The target is a CRM domain-containing protein from unclassified Candidatus Altiarchaeales, or possibly one domain of it: MNQLKPAVMIGKNGVTETVISEIRLQIAKNRKIKVKILGSAKEGTTCKEIAEEVAGLTRTKLVDVRGNTFVISK

The starting design is a helical minibinder of 91 residues: MSAQARRLTLDLVRGVVRFMNDDEADDKPAFAAFRAIREELGLSPEQTYRRAEQLLRELGYPDPPEDLRAIHQFLGEFQDMVAEEEAAANQ

In silico complex, binder last:
Amino acid sequence: MNQLKPAVMIGKNGVTETVISEIRLQIAKNRKIKVKILGSAKEGTTCKEIAEEVAGLTRTKLVDVRGNTFVISK
Amino acid sequence: MSAQARRLTLDLVRGVVRFMNDDEADDKPAFAAFRAIREELGLSPEQTYRRAEQLLRELGYPDPPEDLRAIHQFLGEFQDMVAEEEAAANQ
């Protein structure tokens, strides 16, 4: 089991300003964070596409992608 | 609380905690439990949160802020999803 605990959750509204702000706060505290994606967030897209968008907007590196989870790092 | 209420609230708590901590889990069990709590028990999200907090303490979970924050966020997302379903059904 991964030692990382999820820091942020993305819901049906997708990648919002609130989500990005929360991710930036968590990255300031931790070099690497895990993000969970609700099934409703994946309507019409994929976890990988969401993960790439988040990494771009937060200027982080995409480390790992699973079906409903991704990891980004400074 | 009734046996049914306890079981459904436990399903919600376990579903949320598993989703947050298991990379292979999805949110479907948590959402199903929330829907059942709303439909069968008539509980508001706030009432559901309070019952979930009680069960977390009973189950021996550590200091609640991370798990309770996750549950609070899930309840908001699930409430929005159910409200959209009900609006669509009334068209």

The site on the target combines nonpolar residues (Pro6, Met9, Leu38) with positive charges (Lys5, Lys12, Lys34, Lys36, Arg66) and loops around Gly11, Gly39 and Asn68. All structures and binding effects here come from computation rather than experiment. Each trial makes one or more substitutions in the template, the best binder so far, and is compared with it.

## Trial 1

Met81, on the binder's fourth helix, rests against the target's Ser40. What does Met81Arg do?

Prediction: The variant is inferior by the score, and the template stays. No reliable bound structure emerges, though a positive charge near the target's Lys12 may be unwelcome.

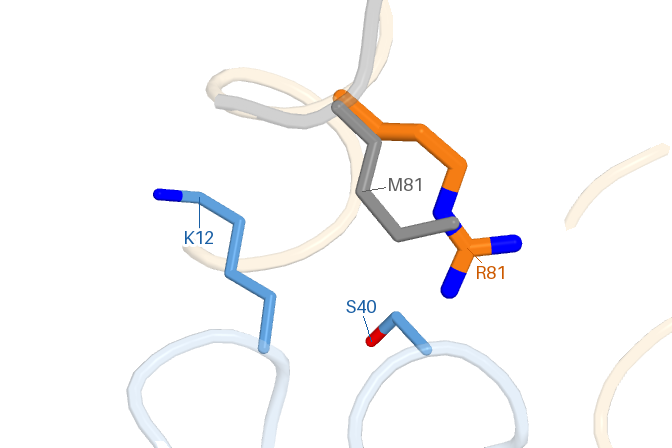
Met81Arg near the target's Lys12 and Ser40, with the old side chain gray, the new one orange and target residues blue. The close-ups each come from a single predicted structure, whose polar contacts are dashed; only those that persist from model to model count as bonds in the text.

## Trial 2

The binder's Phe19 lies against the target's Lys36 and Leu38, with a hydrogen bond from its backbone to that lysine. Asp27 meets the target's Leu38 and Gly39 backbone, while Glu66 grazes its Lys5. How do Phe19Glu, Asp27Tyr and Glu66Ile fare together?

Prediction: By the score, the combination is inferior. Its placement is uncertain. Putting charge into a nonpolar contact or losing the Gly39 hydrogen bond could each hurt, but neither is isolated.

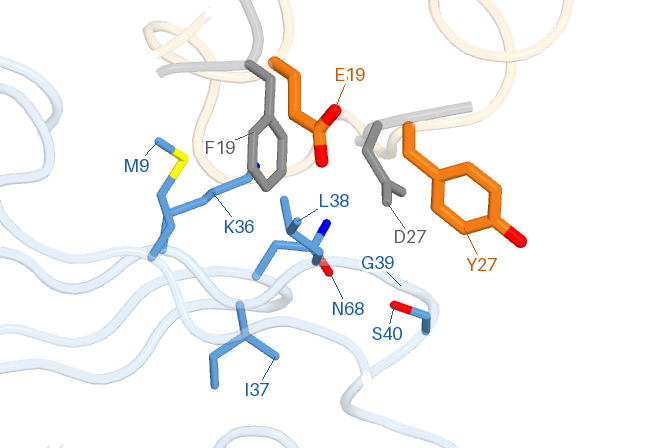
Phe19Glu and Asp27Tyr beside the target's Lys36, Leu38 and Gly39.

## Trial 3

Asp22, in a binder loop, hydrogen-bonds through its backbone to the target's Lys36. What follows from Asp22Leu?

Prediction: This design is far inferior by the score and has no dependable pose. Leucine has the same backbone atoms, so aspartate's side chain may be shaping the loop or complementing the nearby positive charge.

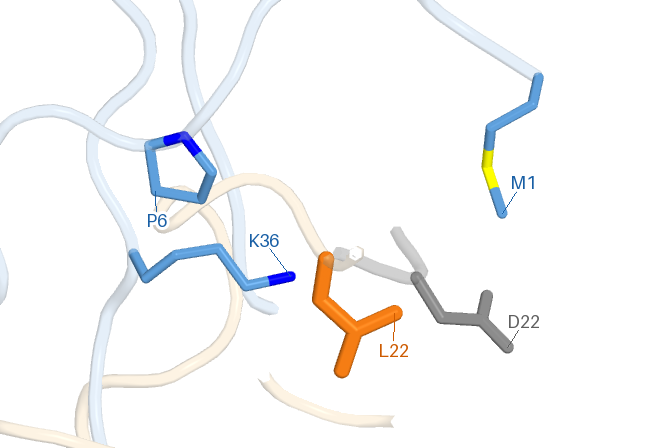
Asp22Leu laid onto the template's pose, with the target's Met1, Pro6 and Lys36.

## Trial 4

On the binder's second helix, Asp27 touches the target's Leu38 and hydrogen-bonds to its Gly39 backbone. How does Asp27Pro compare?

Prediction: Proline is far inferior by the score. The complex cannot be modelled with confidence, plausibly because proline lacks a hydrogen-bonding side chain and restricts the local backbone.

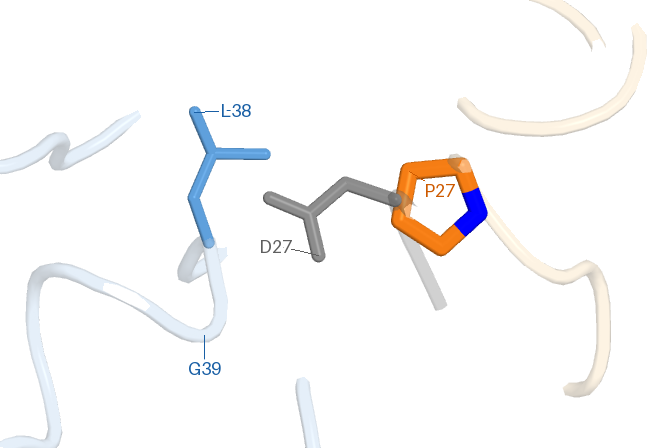
Asp27Pro next to the target's Leu38 and Gly39.

## Trial 5

Gln73, on the binder's fourth helix, leans on the target's Met9. What is the effect of Gln73Phe?

Prediction: The variant is far superior by the score and becomes the template. Phe73 spans the target's Met9, Gly11 and Leu38, a nonpolar patch that probably suits an aromatic ring better than an amide. Elsewhere, the binder's Phe31 reaches Leu38, while its Phe74 and Met81 lose touch with the target's Met9 and Ser40, respectively.

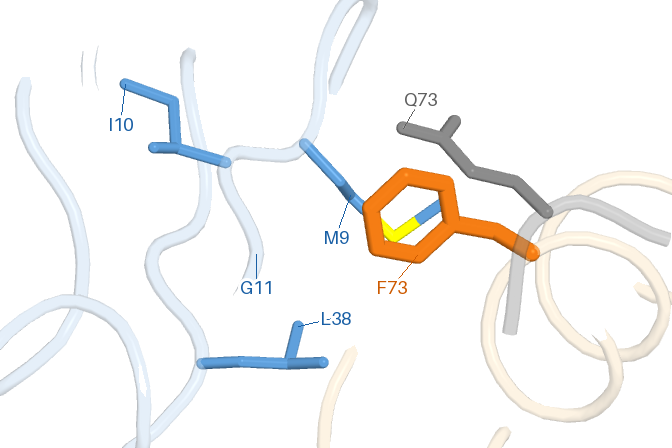
Gln73Phe among the target's Met9, Ile10, Gly11 and Leu38.

## Trial 6

Further along that helix, Asp80 sits against the target's Lys12 and forms a salt bridge with it. What does Asp80Gln bring?

Prediction: The two designs are about level, so Asp80 stays. Gln80 hydrogen-bonds to the target's Asn13, and the binder's Arg69 gains a bond to the target's Pro6 backbone. These may offset the lost charge pair.

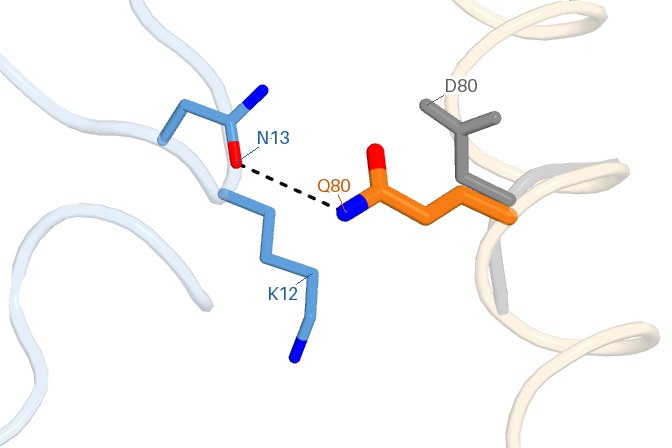
Asp80Gln with the target's Lys12 and Asn13.

## Trial 7

The backbone of Ala25, in the binder's loop, hydrogen-bonds to the target's Asn68. How does Ala25Asn turn out?

Prediction: By the score it is far inferior, and no trustworthy pose is found. The loop may have little room for a larger side chain, but there are no contacts to confirm this.

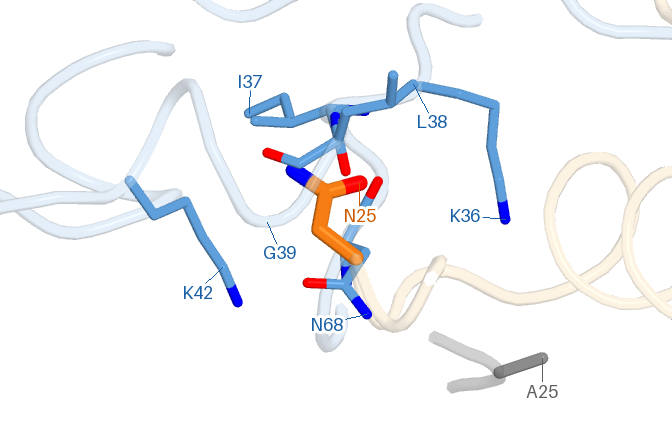
Ala25Asn laid onto the template's pose, near the target's Lys36, Leu38, Gly39 and Asn68.

## Trial 8

Glu66, on the binder's fourth helix, only brushes the target's Lys5 and Pro6. What happens with Glu66Asp?

Prediction: The score is essentially unchanged, and the template is kept. Asp66 just grazes Lys5, so one marginal acidic contact seems to replace another.

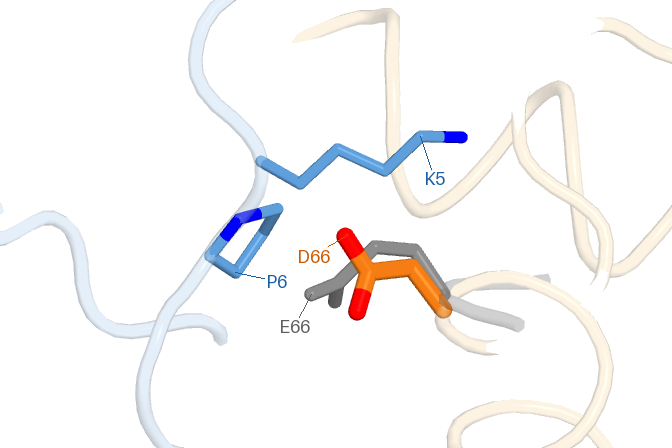
Glu66Asp near the target's Lys5 and Pro6.

## Trial 9

Glu77, on the same helix, lies over the target's Gly11 and Leu38 and hydrogen-bonds to its Lys12 backbone. Where does Glu77Ser rank?

Prediction: Serine is inferior by the score. It keeps only a faint contact with Leu38 and is probably too short to reach the backbone that glutamate engages.

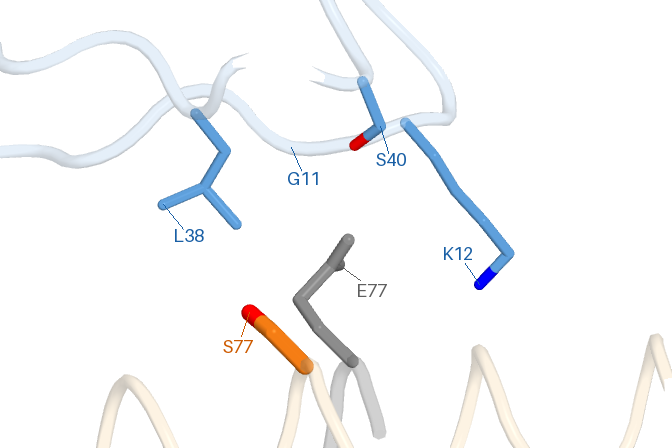
Glu77Ser facing the target's Gly11, Lys12, Leu38 and Ser40.

## Trial 10

Asn21, on the binder's first helix, hydrogen-bonds to the target's Lys5. Glu66 skims the target's Lys5 and Pro6, and Glu77 engages its Gly11, Lys12 and Leu38. What comes of Asn21Ser, Glu66Ile and Glu77Gly?

Prediction: Together they are far inferior by the score. Ile66 settles against Lys5, but Ser21 and Gly77 make no lasting contact. The loss at 77 probably contributes, given the serine result, and glycine may also loosen the helix. The individual shares are unknown.

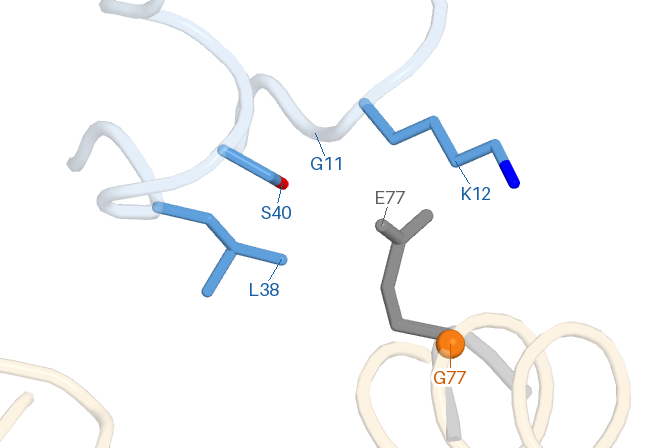
Glu77Gly opposite the target's Gly11, Lys12, Leu38 and Ser40.

## Trial 11

The template's Glu66 still makes only glancing contact with the target's Lys5 and Pro6. How does Glu66Tyr fare?

Prediction: Tyrosine is superior by the score and is carried forward. It rests on both residues and hydrogen-bonds to the Pro6 backbone, while the binder's Asp63 gains a salt bridge to Lys5. A broad ring tipped with a hydroxyl likely offers packing and a hydrogen-bond donor that neither acid supplies.

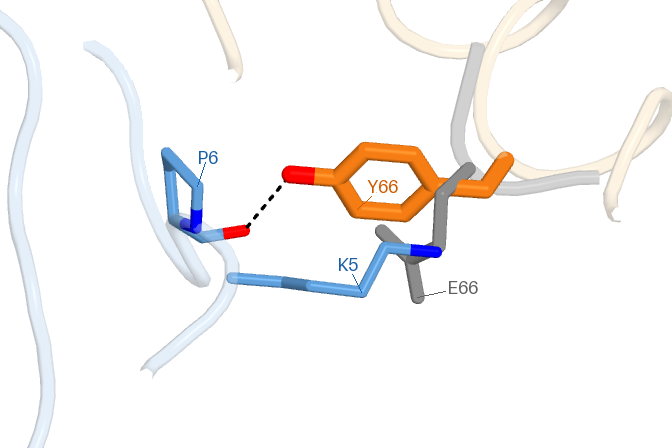
Glu66Tyr near the target's Lys5 and Pro6.

## Trial 12

With Tyr66 in place, the binder's Asp80 remains paired with the target's Lys12. What does Asp80Gln do in this setting?

Prediction: The result is roughly a tie, and the template stands. Gln80 lies along Lys12 and hydrogen-bonds to the target's Asn13, and the binder's Glu84 also packs against Lys12. These contacts appear to balance the missing salt bridge.

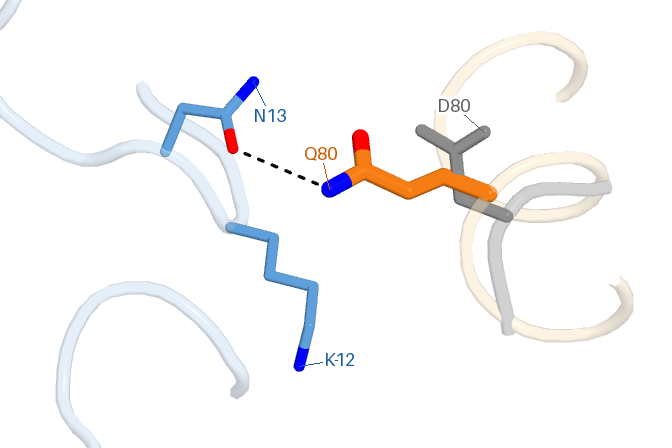
Asp80Gln beside the target's Lys12 and Asn13.

## Trial 13

His72, on the binder's fourth helix, has no persistent contact with the target. What is the outcome of His72Arg?

Prediction: The variant is comparable by the score and is not adopted. Arginine finds no partner either, suggesting that this position lies outside the interface.

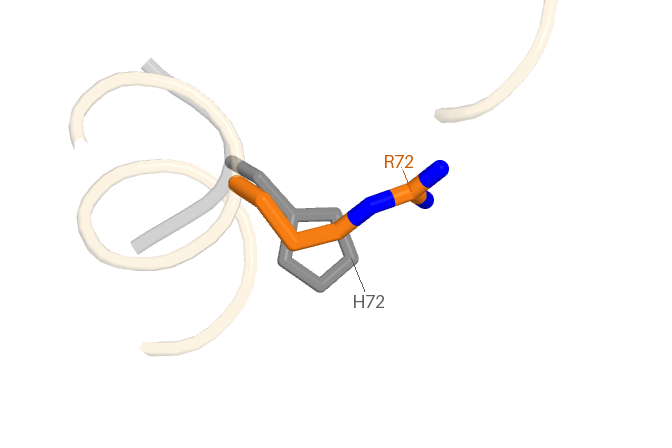
His72Arg, with no target residue close enough to be drawn.

## Trial 14

The binder's Phe19 touches the target's Lys36 and Leu38, and Asp80 pairs with the target's Lys12. Phe34, on the binder's second helix, has no regular target contact. How do Phe19Val, Phe34Leu and Asp80Gln perform together?

Prediction: The combination is superior by the score, and all three enter the template. Val19 keeps the packing and backbone hydrogen bond with Lys36 but leaves Leu38. Leu34 stays off the target, and Gln80 meets its Lys12 and Asn13.

The binder's Asp23 gains a backbone-to-backbone bond with the target's Asn68, and now bonds to Thr69 through its side chain instead of its backbone. The binder's Asp63 and Glu77 lose their contacts with the target's Lys5 and Leu38, respectively. Since Asp80Gln alone is neutral, one or both smaller hydrophobic residues may help the loop settle, but no single substitution can be credited.

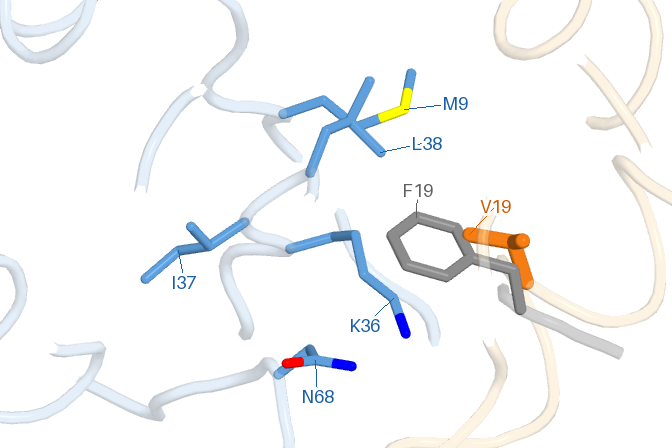
Phe19Val with the target's Met9, Lys36, Leu38 and Asn68.

## Trial 15

In the binder's loop, Asp23 forms a salt bridge with the target's Lys34, touches its Arg66 and Thr69, and hydrogen-bonds to Thr69 and the Asn68 backbone. What does Asp23Tyr do?

Prediction: By the score, tyrosine is far inferior. It preserves the packing and the backbone bond but loses the salt bridge and the Thr69 hydrogen bond. The carboxylate therefore seems to be what suits this positively charged corner.

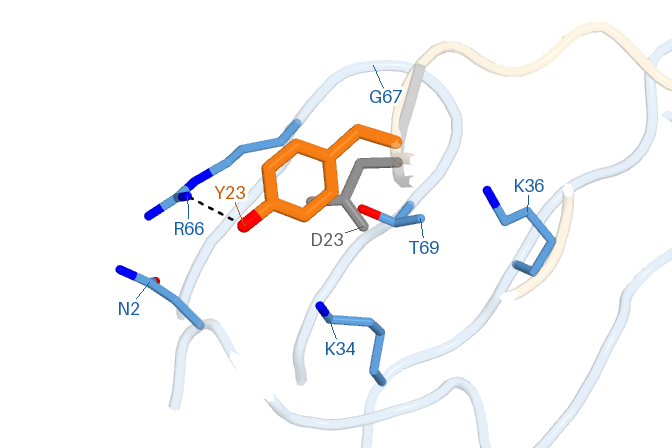
Asp23Tyr among the target's Lys34, Lys36, Arg66 and Thr69.

## Trial 16

The template's Gln80 lies against the target's Lys12 and hydrogen-bonds to its Asn13. How does Gln80Ser compare?

Prediction: Little separates the two, and glutamine stays. Ser80 touches and hydrogen-bonds to Lys12, while the binder's Glu84 stops packing against that lysine. Different polar side chains apparently serve about equally well here.

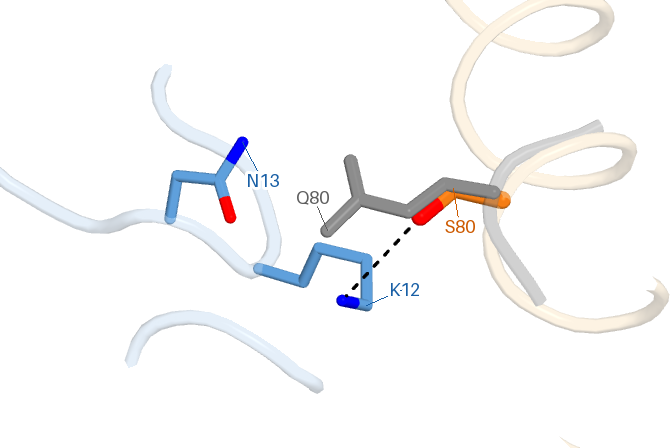
Gln80Ser next to the target's Lys12 and Asn13.

## Trial 17

Along the binder's fourth helix, Tyr66 covers the target's Lys5 and Pro6, Glu77 meets its Gly11 and Lys12 backbone, and Glu84 forms a salt bridge with Lys12. What results from Tyr66Met, Glu77Asn and Glu84Arg?

Prediction: This set is far inferior by the score. Met66 scarcely reaches its neighbors, and Asn77 keeps the backbone bond but leaves Gly11. Arg84 hydrogen-bonds to the target's Asn13 yet presses a positive charge against Lys12. Lost packing and repulsion probably outweigh new contacts from the binder's Ala25 and Met81 to the target's Lys36 and Lys12, though the effects cannot be separated.

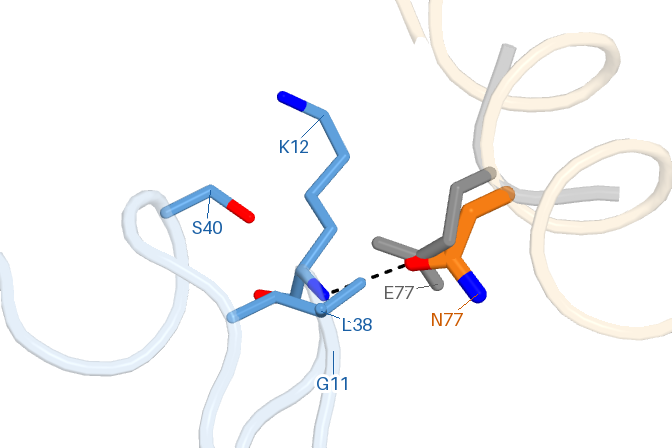
Glu77Asn facing the target's Gly11, Lys12, Leu38 and Ser40.

## Trial 18

The backbones of the binder's Val19 and Asp22 hydrogen-bond to the target's Lys36, against which Val19 also rests. Glu77 meets the target's Gly11 and Lys12 backbone. What happens with Val19Ala, Asp22Ala and Glu77Ala?

Prediction: The alanine variant is far inferior by the score, with no convincing bound arrangement. Trimming these side chains may remove support at several points, consistent with the earlier single substitutions at 22 and 77.

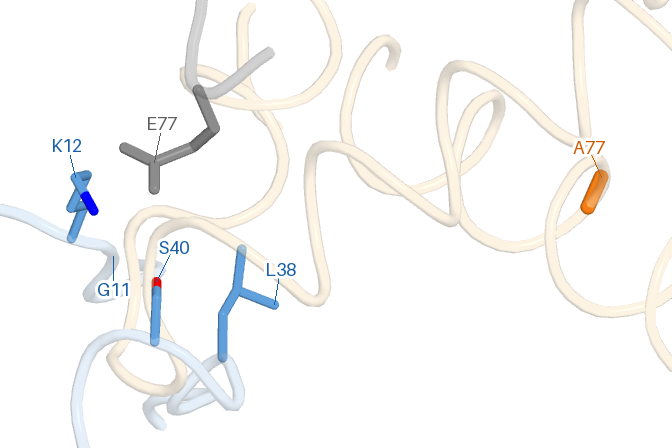
Glu77Ala laid onto the template's pose, with the target's Gly11, Lys12, Leu38 and Ser40.

## The resulting design

The best design carries Phe19Val, Phe34Leu, Glu66Tyr, Gln73Phe and Asp80Gln. It is far superior to the start by the score, and its interface is predicted with confidence.

Its sequence is: MSAQARRLTLDLVRGVVRVMNDDEADDKPAFAALRAIREELGLSPEQTYRRAEQLLRELGYPDPPYDLRAIHFFLGEFQQMVAEEEAAANQ

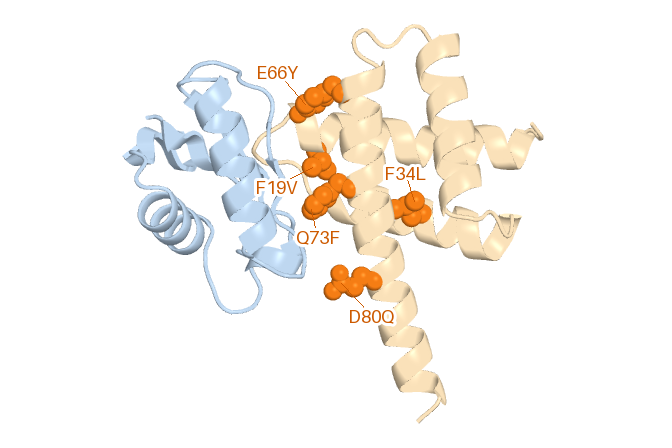
The whole final complex, with the target pale blue, the binder pale orange and side chains that differ from the start as orange spheres.

## What does this target want from a binder?

The predictions favor aromatic side chains at two places on the binder's fourth helix: phenylalanine at 73, over the target's Met9, Gly11 and Leu38, and tyrosine at 66, against its Lys5 and Pro6. They also favor glutamate at 77, which reaches the target's Lys12 backbone. Position 80 accepts aspartate, glutamine or serine, and arginine at 72 makes little difference. An acid at 84 complements Lys12, though the evidence for it, as for Val19 and Leu34, comes only from combined substitutions.

In and beside the binder's loop, the predictions favor compact, mostly acidic residues: Asp22 by the target's Lys36, Asp23 at its Lys34 and Thr69, Ala25 at its Asn68, and Asp27 at its Gly39 backbone. Predicted binding suffers with the bulkier or uncharged replacements tried in that loop, with proline at 27, with a short side chain at 77, and with arginine at 81, near the target's Lys12.